Side-chain edits in a nanobody directed at a streptococcal YopX family protein

The target was a YopX family protein from Streptococcus, represented by this sequence: MTIPKFRAWFKQGSKMVNVATIDFLEKEVKSHANVMYSFDEIELMQSTGLVDENGKEVFEGDIVKLFDKDLYVVEWSSQEASYKLIPVDKQWSDCYFSNYENITKIIEVIGNVWENQELVEED

The starting nanobody, numbered sequentially along its chain, was: QVQLVESGGGLVQAGDSLRLACAASGITISSYSMGWFRQAPGKEREYIARITRKGGRTYYADSVKGRYTISRDNAKNTAYLQMNSLKPEDTANYYCAASTNIFLDRYLSLIQYWGQGTQVTVSS

The two are predicted to dock like this:
Amino acid sequence: MTIPKFRAWFKQGSKMVNVATIDFLEKEVKSHANVMYSFDEIELMQSTGLVDENGKEVFEGDIVKLFDKDLYVVEWSSQEASYKLIPVDKQWSDCYFSNYENITKIIEVIGNVWENQELVEED
Amino acid sequence: QVQLVESGGGLVQAGDSLRLACAASGITISSYSMGWFRQAPGKEREYIARITRKGGRTYYADSVKGRYTISRDNAKNTAYLQMNSLKPEDTANYYCAASTNIFLDRYLSLIQYWGQGTQVTVSS
């Protein structure tokens, strides 16, 4: 059994928190620091269940460097039932995790779109 | 104080066209990607279109592709949405948005400024 992991971006406080509990009835999450946030206050994101080349867990909305070169954002694609990499540089195309034999050996997490907005700004 | 003010909404019939404008004050839109969103009653706010900072690229949601055209006039500090071949399902409150990041269509929490909206109602 694989237990899903989550993190949450607290919008008003501009702060990423690791999720300890999710209460679907009350529509709240609790951080490991025992702070409660309503669903309306946060962007909830799930771990892909994979790690990058340095062993860092990869989440939705992470910014990764692919082949030690270009930047991509990790996103779930319900159409393809797979995680994909959306290029920051729009001259490149979307890439899918399923296109690679071992995605964990070719990506490095360098941030995420909430904490590192400068990395996804338009030129 | 930053404001985005939408105008040009109204009641029209199916098949009609409308042009929305989003006039900005307090910011210079040449530094921002501009987008349009809509929200029908009881539904989530839906991404429609965006235009890059310099206007060189435009992007559209599948639901409006071919019917809507986003544009900008940086000298007038205004963004536009030309809506053609309107359908009753296009009925919604339409919002202008401004953001510096390229994922305006995916991460609404990263949008820096929102307009107050202008109502578009399309009768059959």
């Amino acid at each position: 059994m694989t237990i899903p992991k989550f993190r949450a971006w607290f919008k008003q406080g501009s702060k990423m928190v690791n999720v300890a509990t999710i209460d679907f009835l009350e529509k709240e999450v609790k951080s490991h620091a025992n702070v409660m946030y309503s669903f309306d206050e946060i962007e909830l994101m799930q771990s892909t269940g994979l790690v990058d080349e340095n062993g860092k867990e990869v989440f939705e909305g992470d910014i990764v460097k692919l082949f030690d070169k270009d930047l991509y954002v990790v996103e779930w694609s319900s159409q393809e039932a797979s995680y994909k990499l959306i290029p920051v540089d729009k001259q490149w195309s979307d890439c899918y995790f399923s296109n690679y034999e071992n995605i964990t050996k070719i990506i490095e997490v360098i941030g995420n779109v909430w904490e590192n907005q400068e990395l996804v700004e338009e030129d | 104080q930053v404001q985005l003010v939408e105008s040009g909404g109204g009641l029209v019939q199916a098949g009609d066209s409308l042009r929305l404008a989003c006039a900005a004050s307090g910011i210079t839109i040449s530094s921002y990607s501009m987008g349009w969103f809509r929200q029908a009653p009881g539904k989530e706010r839906e991404y429609i279109a965006r235009i890059t900072r310099k206007g060189g690229r435009t992007y559209y949601a599948d639901s409006v592709k071919g019917r809507y055209t986003i544009s900008r006039d940086n000298a007038k500090n205004t963004a536009y949405l030309q809506m053609n071949s309107l359908k009753p399902e296009d009925t919604a409150n339409y919002y202008c948005a401004a953001s510096t990041n390229i994922f305006l269509d995916r991460y609404l929490s990263l949008i820096q400024y929102w307009g107050q909206g202008t109502q578009v109602t399309v009768s059959s």

All structures and binding outcomes described here were computed rather than measured.

(1) The first edit, S33→T, added a methyl group to a serine in CDR1. What the serine touched was unknown, because the starting design could not be placed reliably on the target. The edit was expected to strengthen binding, and this variant became the reference, the design on which further edits were built and judged. T33 formed a hydrogen bond with E122 in a target loop. Threonine's branched side chain may have held its hydroxyl in a better orientation for the glutamate.

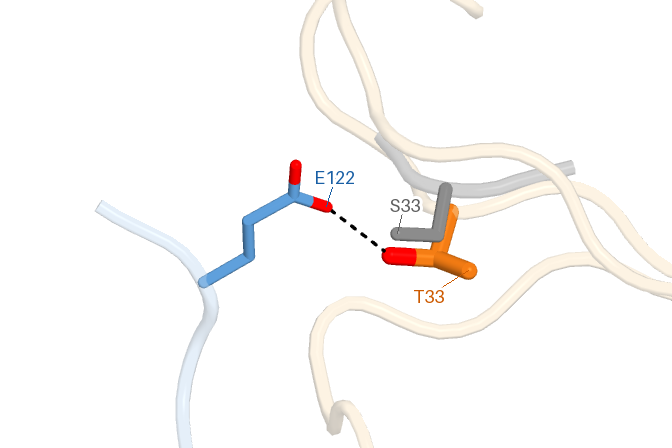
S33→T beside target E122, with the old side chain in gray, the new one in orange and the target's residues in blue. Here and below, any dashes link polar atoms that lie close in one sampled model; the text follows the consensus of the predictions, so the two can differ.

(2) Y107→F removed the hydroxyl from a CDR3 tyrosine that rested against target V113 and W114. The variant was predicted to be less able to bind than the reference, and was set aside. Phenylalanine kept both contacts, but the nanobody moved. Its backbone at T100 and I102 gained hydrogen bonds to target Q117, its F103 exchanged target I86 for I63, and its R53 lost a hydrogen bond to the backbone of target E122. The cost may have come from this rearrangement.

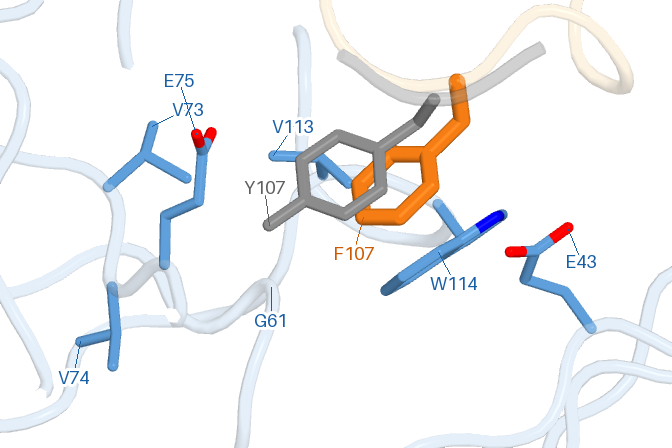
Y107→F with target V113, W114 and neighbouring residues.

(3) N101→D exchanged an amide for a carboxylate at a CDR3 position lying against target V120. Modelled binding deteriorated sharply relative to the reference, so asparagine stayed. No dependable arrangement of the complex emerged. Because the two side chains are almost the same shape, charge was the likely cause: aspartate would be poorly accommodated beside a nonpolar valine and near the target's acidic E121.

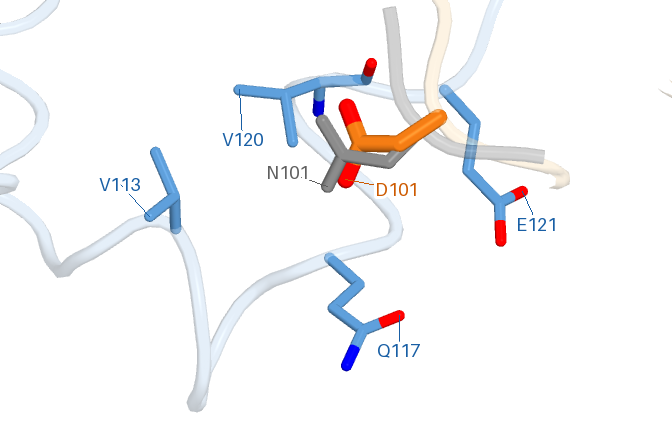
N101→D overlaid on the reference pose, with target V113, Q117, V120 and E121.

(4) N101→T replaced the same asparagine, next to target V120, with a neutral, branched residue. Its predicted binding placed it below the reference, and it was dropped. The loss was smaller than with aspartate, although the binding geometry was again uncertain. Avoiding a negative charge thus seemed insufficient, and the position probably also depended on the reach or hydrogen-bond donor of the amide.

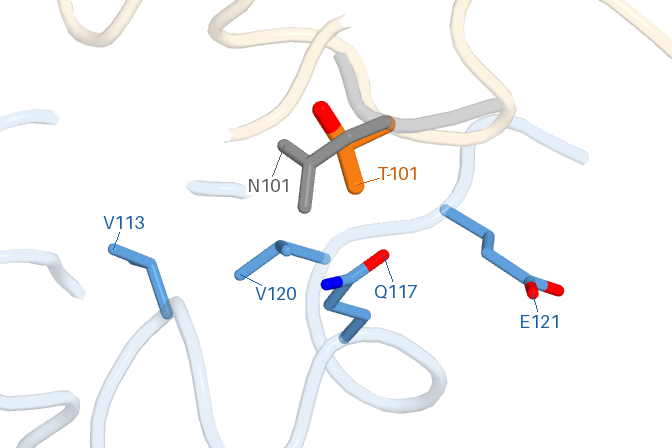
N101→T with target V113, Q117, V120 and E121.

(5) Y107→N put a small amide in place of the ring that lay against target V113 and W114. For this variant the computed affinity declined steeply, and the reference was unchanged. The nanobody could not be positioned with confidence. Asparagine presumably offered too little nonpolar surface to cover the valine and tryptophan.

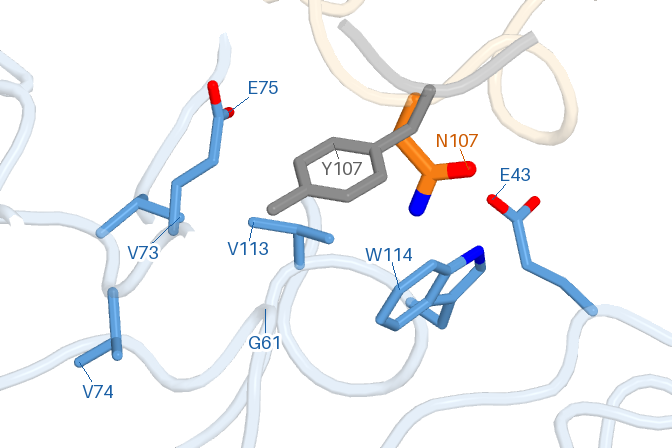
Y107→N overlaid on the reference pose, with target residues including V113 and W114.

(6) Y107→R substituted a long, positively charged side chain for the tyrosine on target V113 and W114. The expectation from the modelling was that it greatly weakened binding, and it was not adopted. No new contacts could be assigned reliably. Although the target's acidic E43 and E75 lay nearby, any attraction to them apparently did not make up for the missing ring.

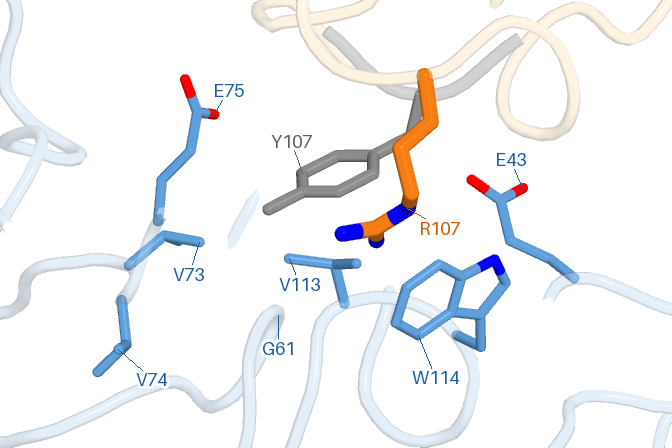
Y107→R overlaid on the reference pose, with target residues including E43, E75, V113 and W114.

(7) R53→Y altered a CDR2 arginine that lay along target E122 and made two hydrogen bonds with it, one from its own backbone and one to the glutamate's backbone. The edit was predicted to leave the nanobody far less able to bind, so arginine was retained. The variant had no well-defined position on the target. A rigid, neutral ring was probably a poor substitute for a flexible cation facing the target's acidic run of E121, E122 and D123.

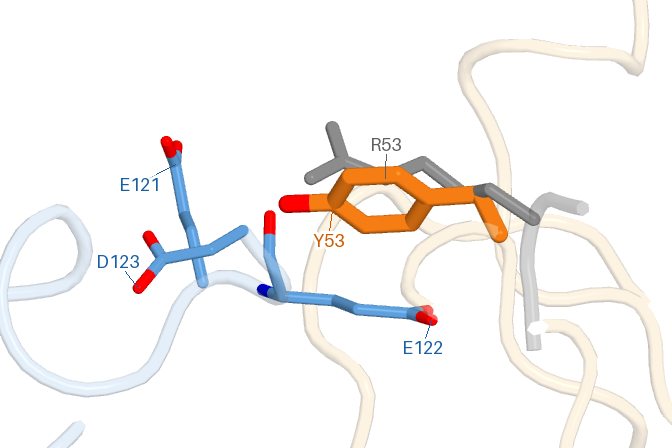
R53→Y overlaid on the reference pose, with target E121, E122 and D123.

(8) Y107→S kept a hydroxyl but removed the ring that contacted target V113 and W114. Predicted binding deteriorated greatly against the reference, and the edit was discarded. The modelled complex was too uncertain to interpret. Serine, asparagine and arginine had all cost more than phenylalanine, which suggested that the aromatic ring was the most important part of this tyrosine.

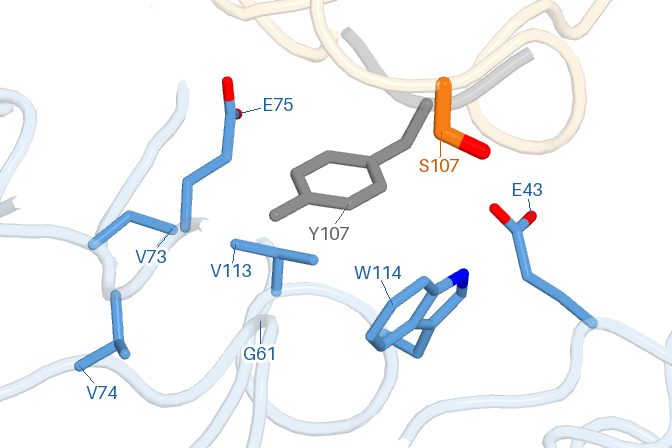
Y107→S overlaid on the reference pose, with target V113, W114 and their neighbours.

(9) S109→N enlarged a CDR3 serine that touched target K11 and formed hydrogen bonds with target E43 and W114. The binding calculation placed this variant far below the reference, and serine was kept. No trustworthy pose was obtained. A small hydroxyl can donate and accept hydrogen bonds in a confined space, and the longer amide probably could not fit between the same partners.

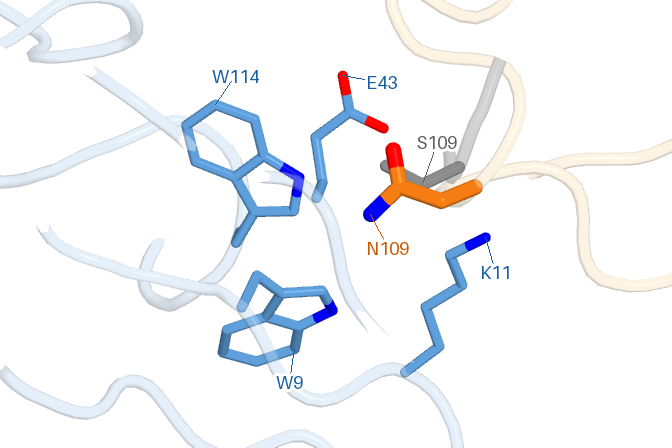
S109→N with target W9, K11, E43 and W114.

(10) L110→I moved the branch point of a CDR3 side chain that, like the binder's Y107, sat against target V113 and W114. The predicted affinity declined markedly, and leucine remained. The variant's contacts could not be established. Since the two residues match in size and are similarly hydrophobic, shape was the likely explanation, with branching next to the backbone perhaps disturbing the packing or the loop conformation.

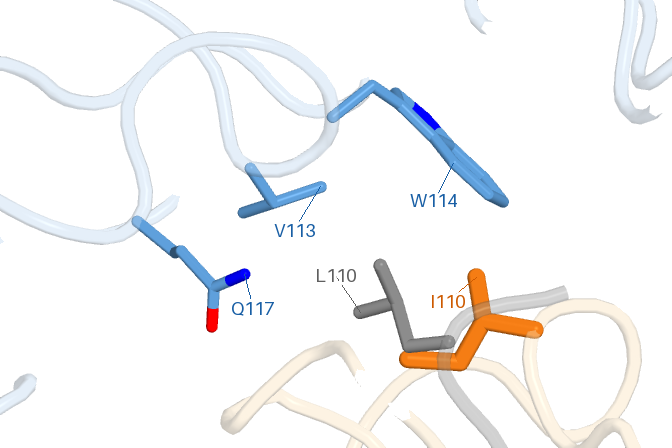
L110→I with target V113, W114 and Q117.

(11) G55→K added a positively charged side chain in CDR2, where glycine had made no consistent contact with the target. The edit was expected to strengthen binding and was carried into the reference. K55 found no lasting partner either, but the binder's K54 now touched target D123, and its R50 and R106 no longer sat close to the like-charged target K90. The benefit therefore appeared indirect, perhaps arising from an altered loop conformation or from added positive charge near an acidic region.

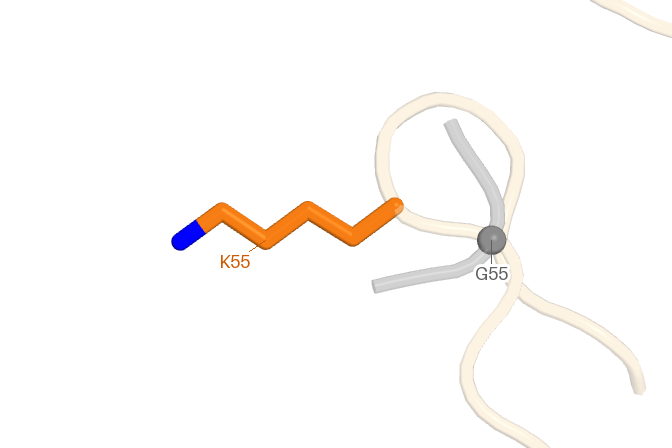
G55→K, with no target residue near enough to be drawn.

(12) R106→K changed a CDR3 arginine that contacted target E75 and I86, formed a salt bridge with that glutamate and lay near the target's positive K84. The variant was modelled as much less able to bind than the reference and was not kept. Its placement on the target was unresolved. Positive charge alone seemed inadequate, possibly because lysine lacks the flat guanidinium group with which arginine both packs and donates several hydrogen bonds.

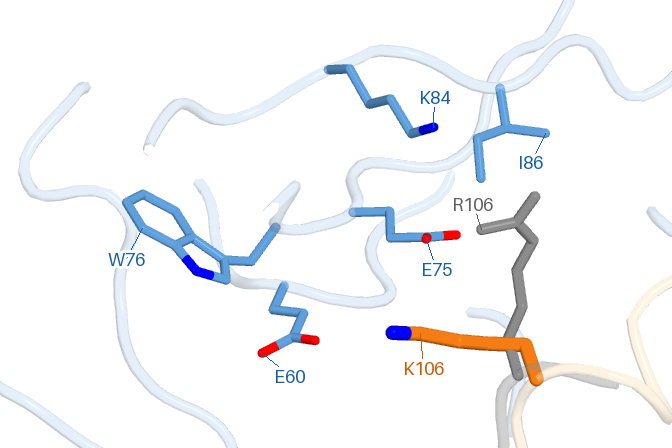
R106→K with target E60, E75, W76, K84 and I86.

(13) R106→Y gave the same position, beside the target's strand residues E75 and I86, a flat but uncharged side chain. Computed binding deteriorated severely relative to the reference, which kept its arginine. There was again no reliable structure to inspect. Together with the lysine result, this suggested that the site needed arginine's combination of charge, reach and hydrogen-bonding geometry.

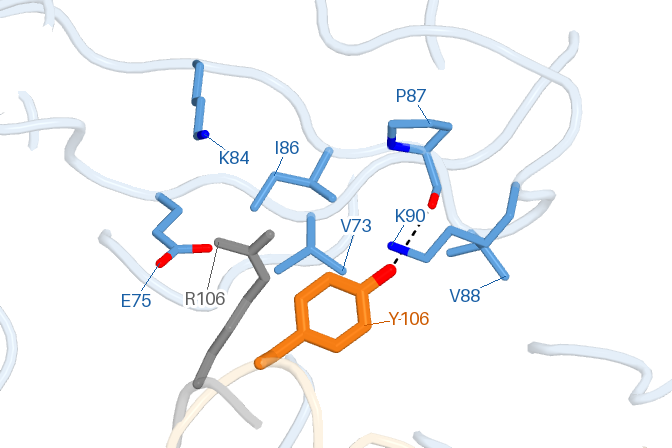
R106→Y with target residues including E75, K84, I86 and K90.

(14) I102→M lengthened a CDR3 residue that contacted target V88, V120 and E122 and shared a backbone-to-backbone hydrogen bond with that V120. Predicted binding placed the variant above the reference, which it replaced. Methionine preserved these interactions and also reached target K90. Elsewhere, the binder's R50 gained packing and a salt bridge with target E122, and the backbone of its S109 gained a hydrogen bond to target E43. The flexible, unbranched chain may have followed the target's loops more closely and allowed the surrounding interface to settle.

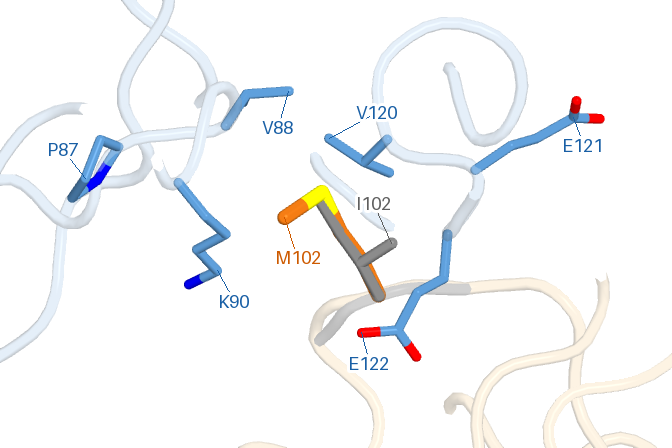
I102→M with target residues including V88, K90, V120 and E122.

(15) Y107→F was applied to the updated reference, in which the tyrosine touched target E43, G61, V113 and W114. For this variant the modelled affinity declined, and tyrosine stayed. Phenylalanine kept the last three contacts but traded target E43 for V73. The binder's T100 lost its backbone hydrogen bond with target E122 while gaining a bond to Q117, and its K55 reached target D123. Its R50 stopped packing against target E122 and approached the like-charged K90. A looser hold on that glutamate may have outweighed the gains.

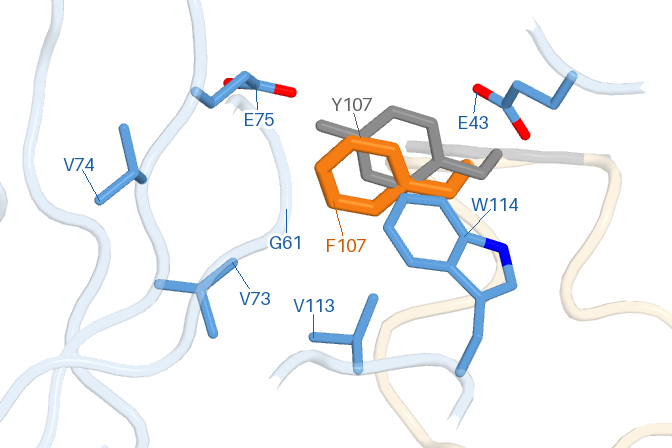
Y107→F with target residues including E43, G61, V73, V113 and W114.

(16) D105→Y placed an aromatic residue in CDR3 where aspartate had had no persistent partner on the target. The edit was expected to strengthen binding, and the variant became the reference. Y105 formed a hydrogen bond with target E75. The binder's R106 gave up target I86 but gained a salt bridge with target E60 and a hydrogen bond to the backbone of target W76. Its Y107 also bonded to target E60, while its R50 lost packing against target E122. Both the new hydrogen bonds and the removal of a negative charge near the target's glutamates plausibly helped, although their contributions could not be separated.

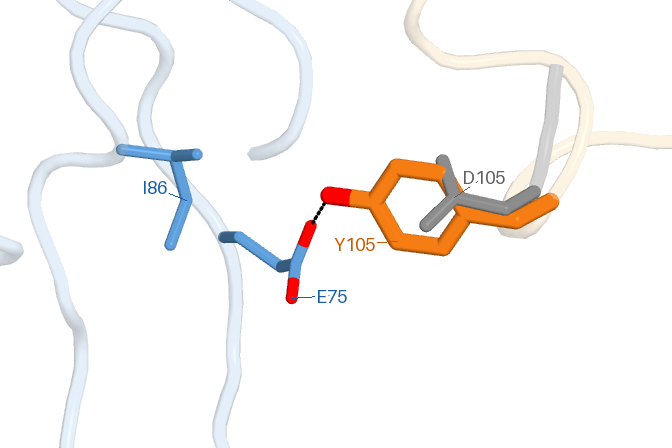
D105→Y with target E75 and I86.

(17) Q112→P constrained the backbone near the end of CDR3, at a glutamine that did not regularly touch the target. The nanobody was predicted to be about as able to bind as before, so the reference kept glutamine. Proline likewise made no stable contact, although the binder's R53 gained a hydrogen bond to the backbone of target E122. The position probably tolerated the change because it lay outside the contact surface.

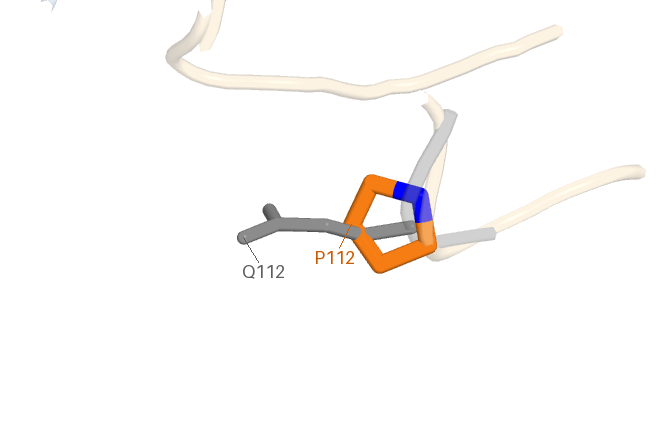
Q112→P, with no target residue close enough to appear.

(18) Y107→F was made in a setting where the tyrosine contacted target E43, E60, V113 and W114 and formed a hydrogen bond with that E60. Predicted binding held roughly steady against the reference, and the edit was not carried forward. Phenylalanine kept all four packing contacts and added target G61. The hydrogen bond disappeared, as did the one from the binder's R106 to the backbone of target W76. The hydroxyl's value thus seemed to depend on the surrounding sequence, though the contacts did not explain why its removal was tolerated here after being unfavorable twice.

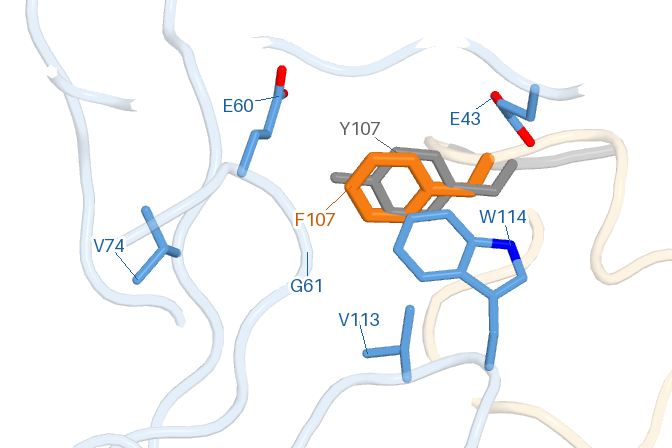
Y107→F with target E43, E60, G61, V74, V113 and W114.

The best design overall was variant 16, which carried S33→T/G55→K/I102→M/D105→Y. It had a confidently modelled interface and was predicted to bind far better than the starting nanobody.

Its sequence was: QVQLVESGGGLVQAGDSLRLACAASGITISSYTMGWFRQAPGKEREYIARITRKKGRTYYADSVKGRYTISRDNAKNTAYLQMNSLKPEDTANYYCAASTNMFLYRYLSLIQYWGQGTQVTVSS

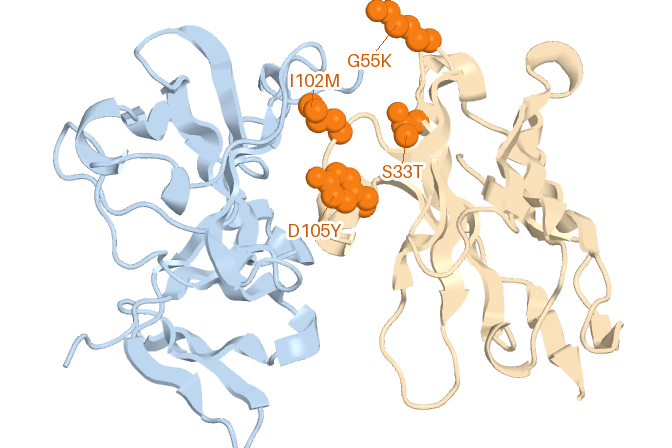
The whole final complex, with the target in pale blue, the binder in pale orange and the side chains that differ from the start as orange spheres.

The predictions favored a binder that met the target's acidic loop, E121 to D123, with hydrogen-bond donors and positive charge. In the final design, the binder's T33 and the backbone of its T100 bonded to target E122, and its R50 and R53 formed salt bridges with target E122 and E121, respectively. Its T52, K54 and K55 gathered around target D123. At a second acidic area, around target E60 and E75, the preferred binder residues were arginine at 106 and tyrosine rather than aspartate at 105.

On the target's nonpolar surface, the predictions favored closely fitting CDR3 side chains: methionine at 102 against target V88 and V120, and an aromatic ring at 107 with leucine at 110 against target V113 and W114. Tyrosine was the safer ring, since phenylalanine matched it only in the final background. The binder's F103, which was never edited, covered target V73, I86, V113 and V120. Two compact polar residues of the binder were also best preserved, N101 bonding to target Q117 and the backbone of V113, and S109 to target E43 and W114.

The predictions argued against aspartate or threonine at binder position 101, tyrosine in place of either R53 or R106, and loss of the ring at 107. They also disfavored the seemingly conservative R106→K, S109→N and L110→I, which suggested that this target required particular side-chain shapes as well as suitable charge and polarity.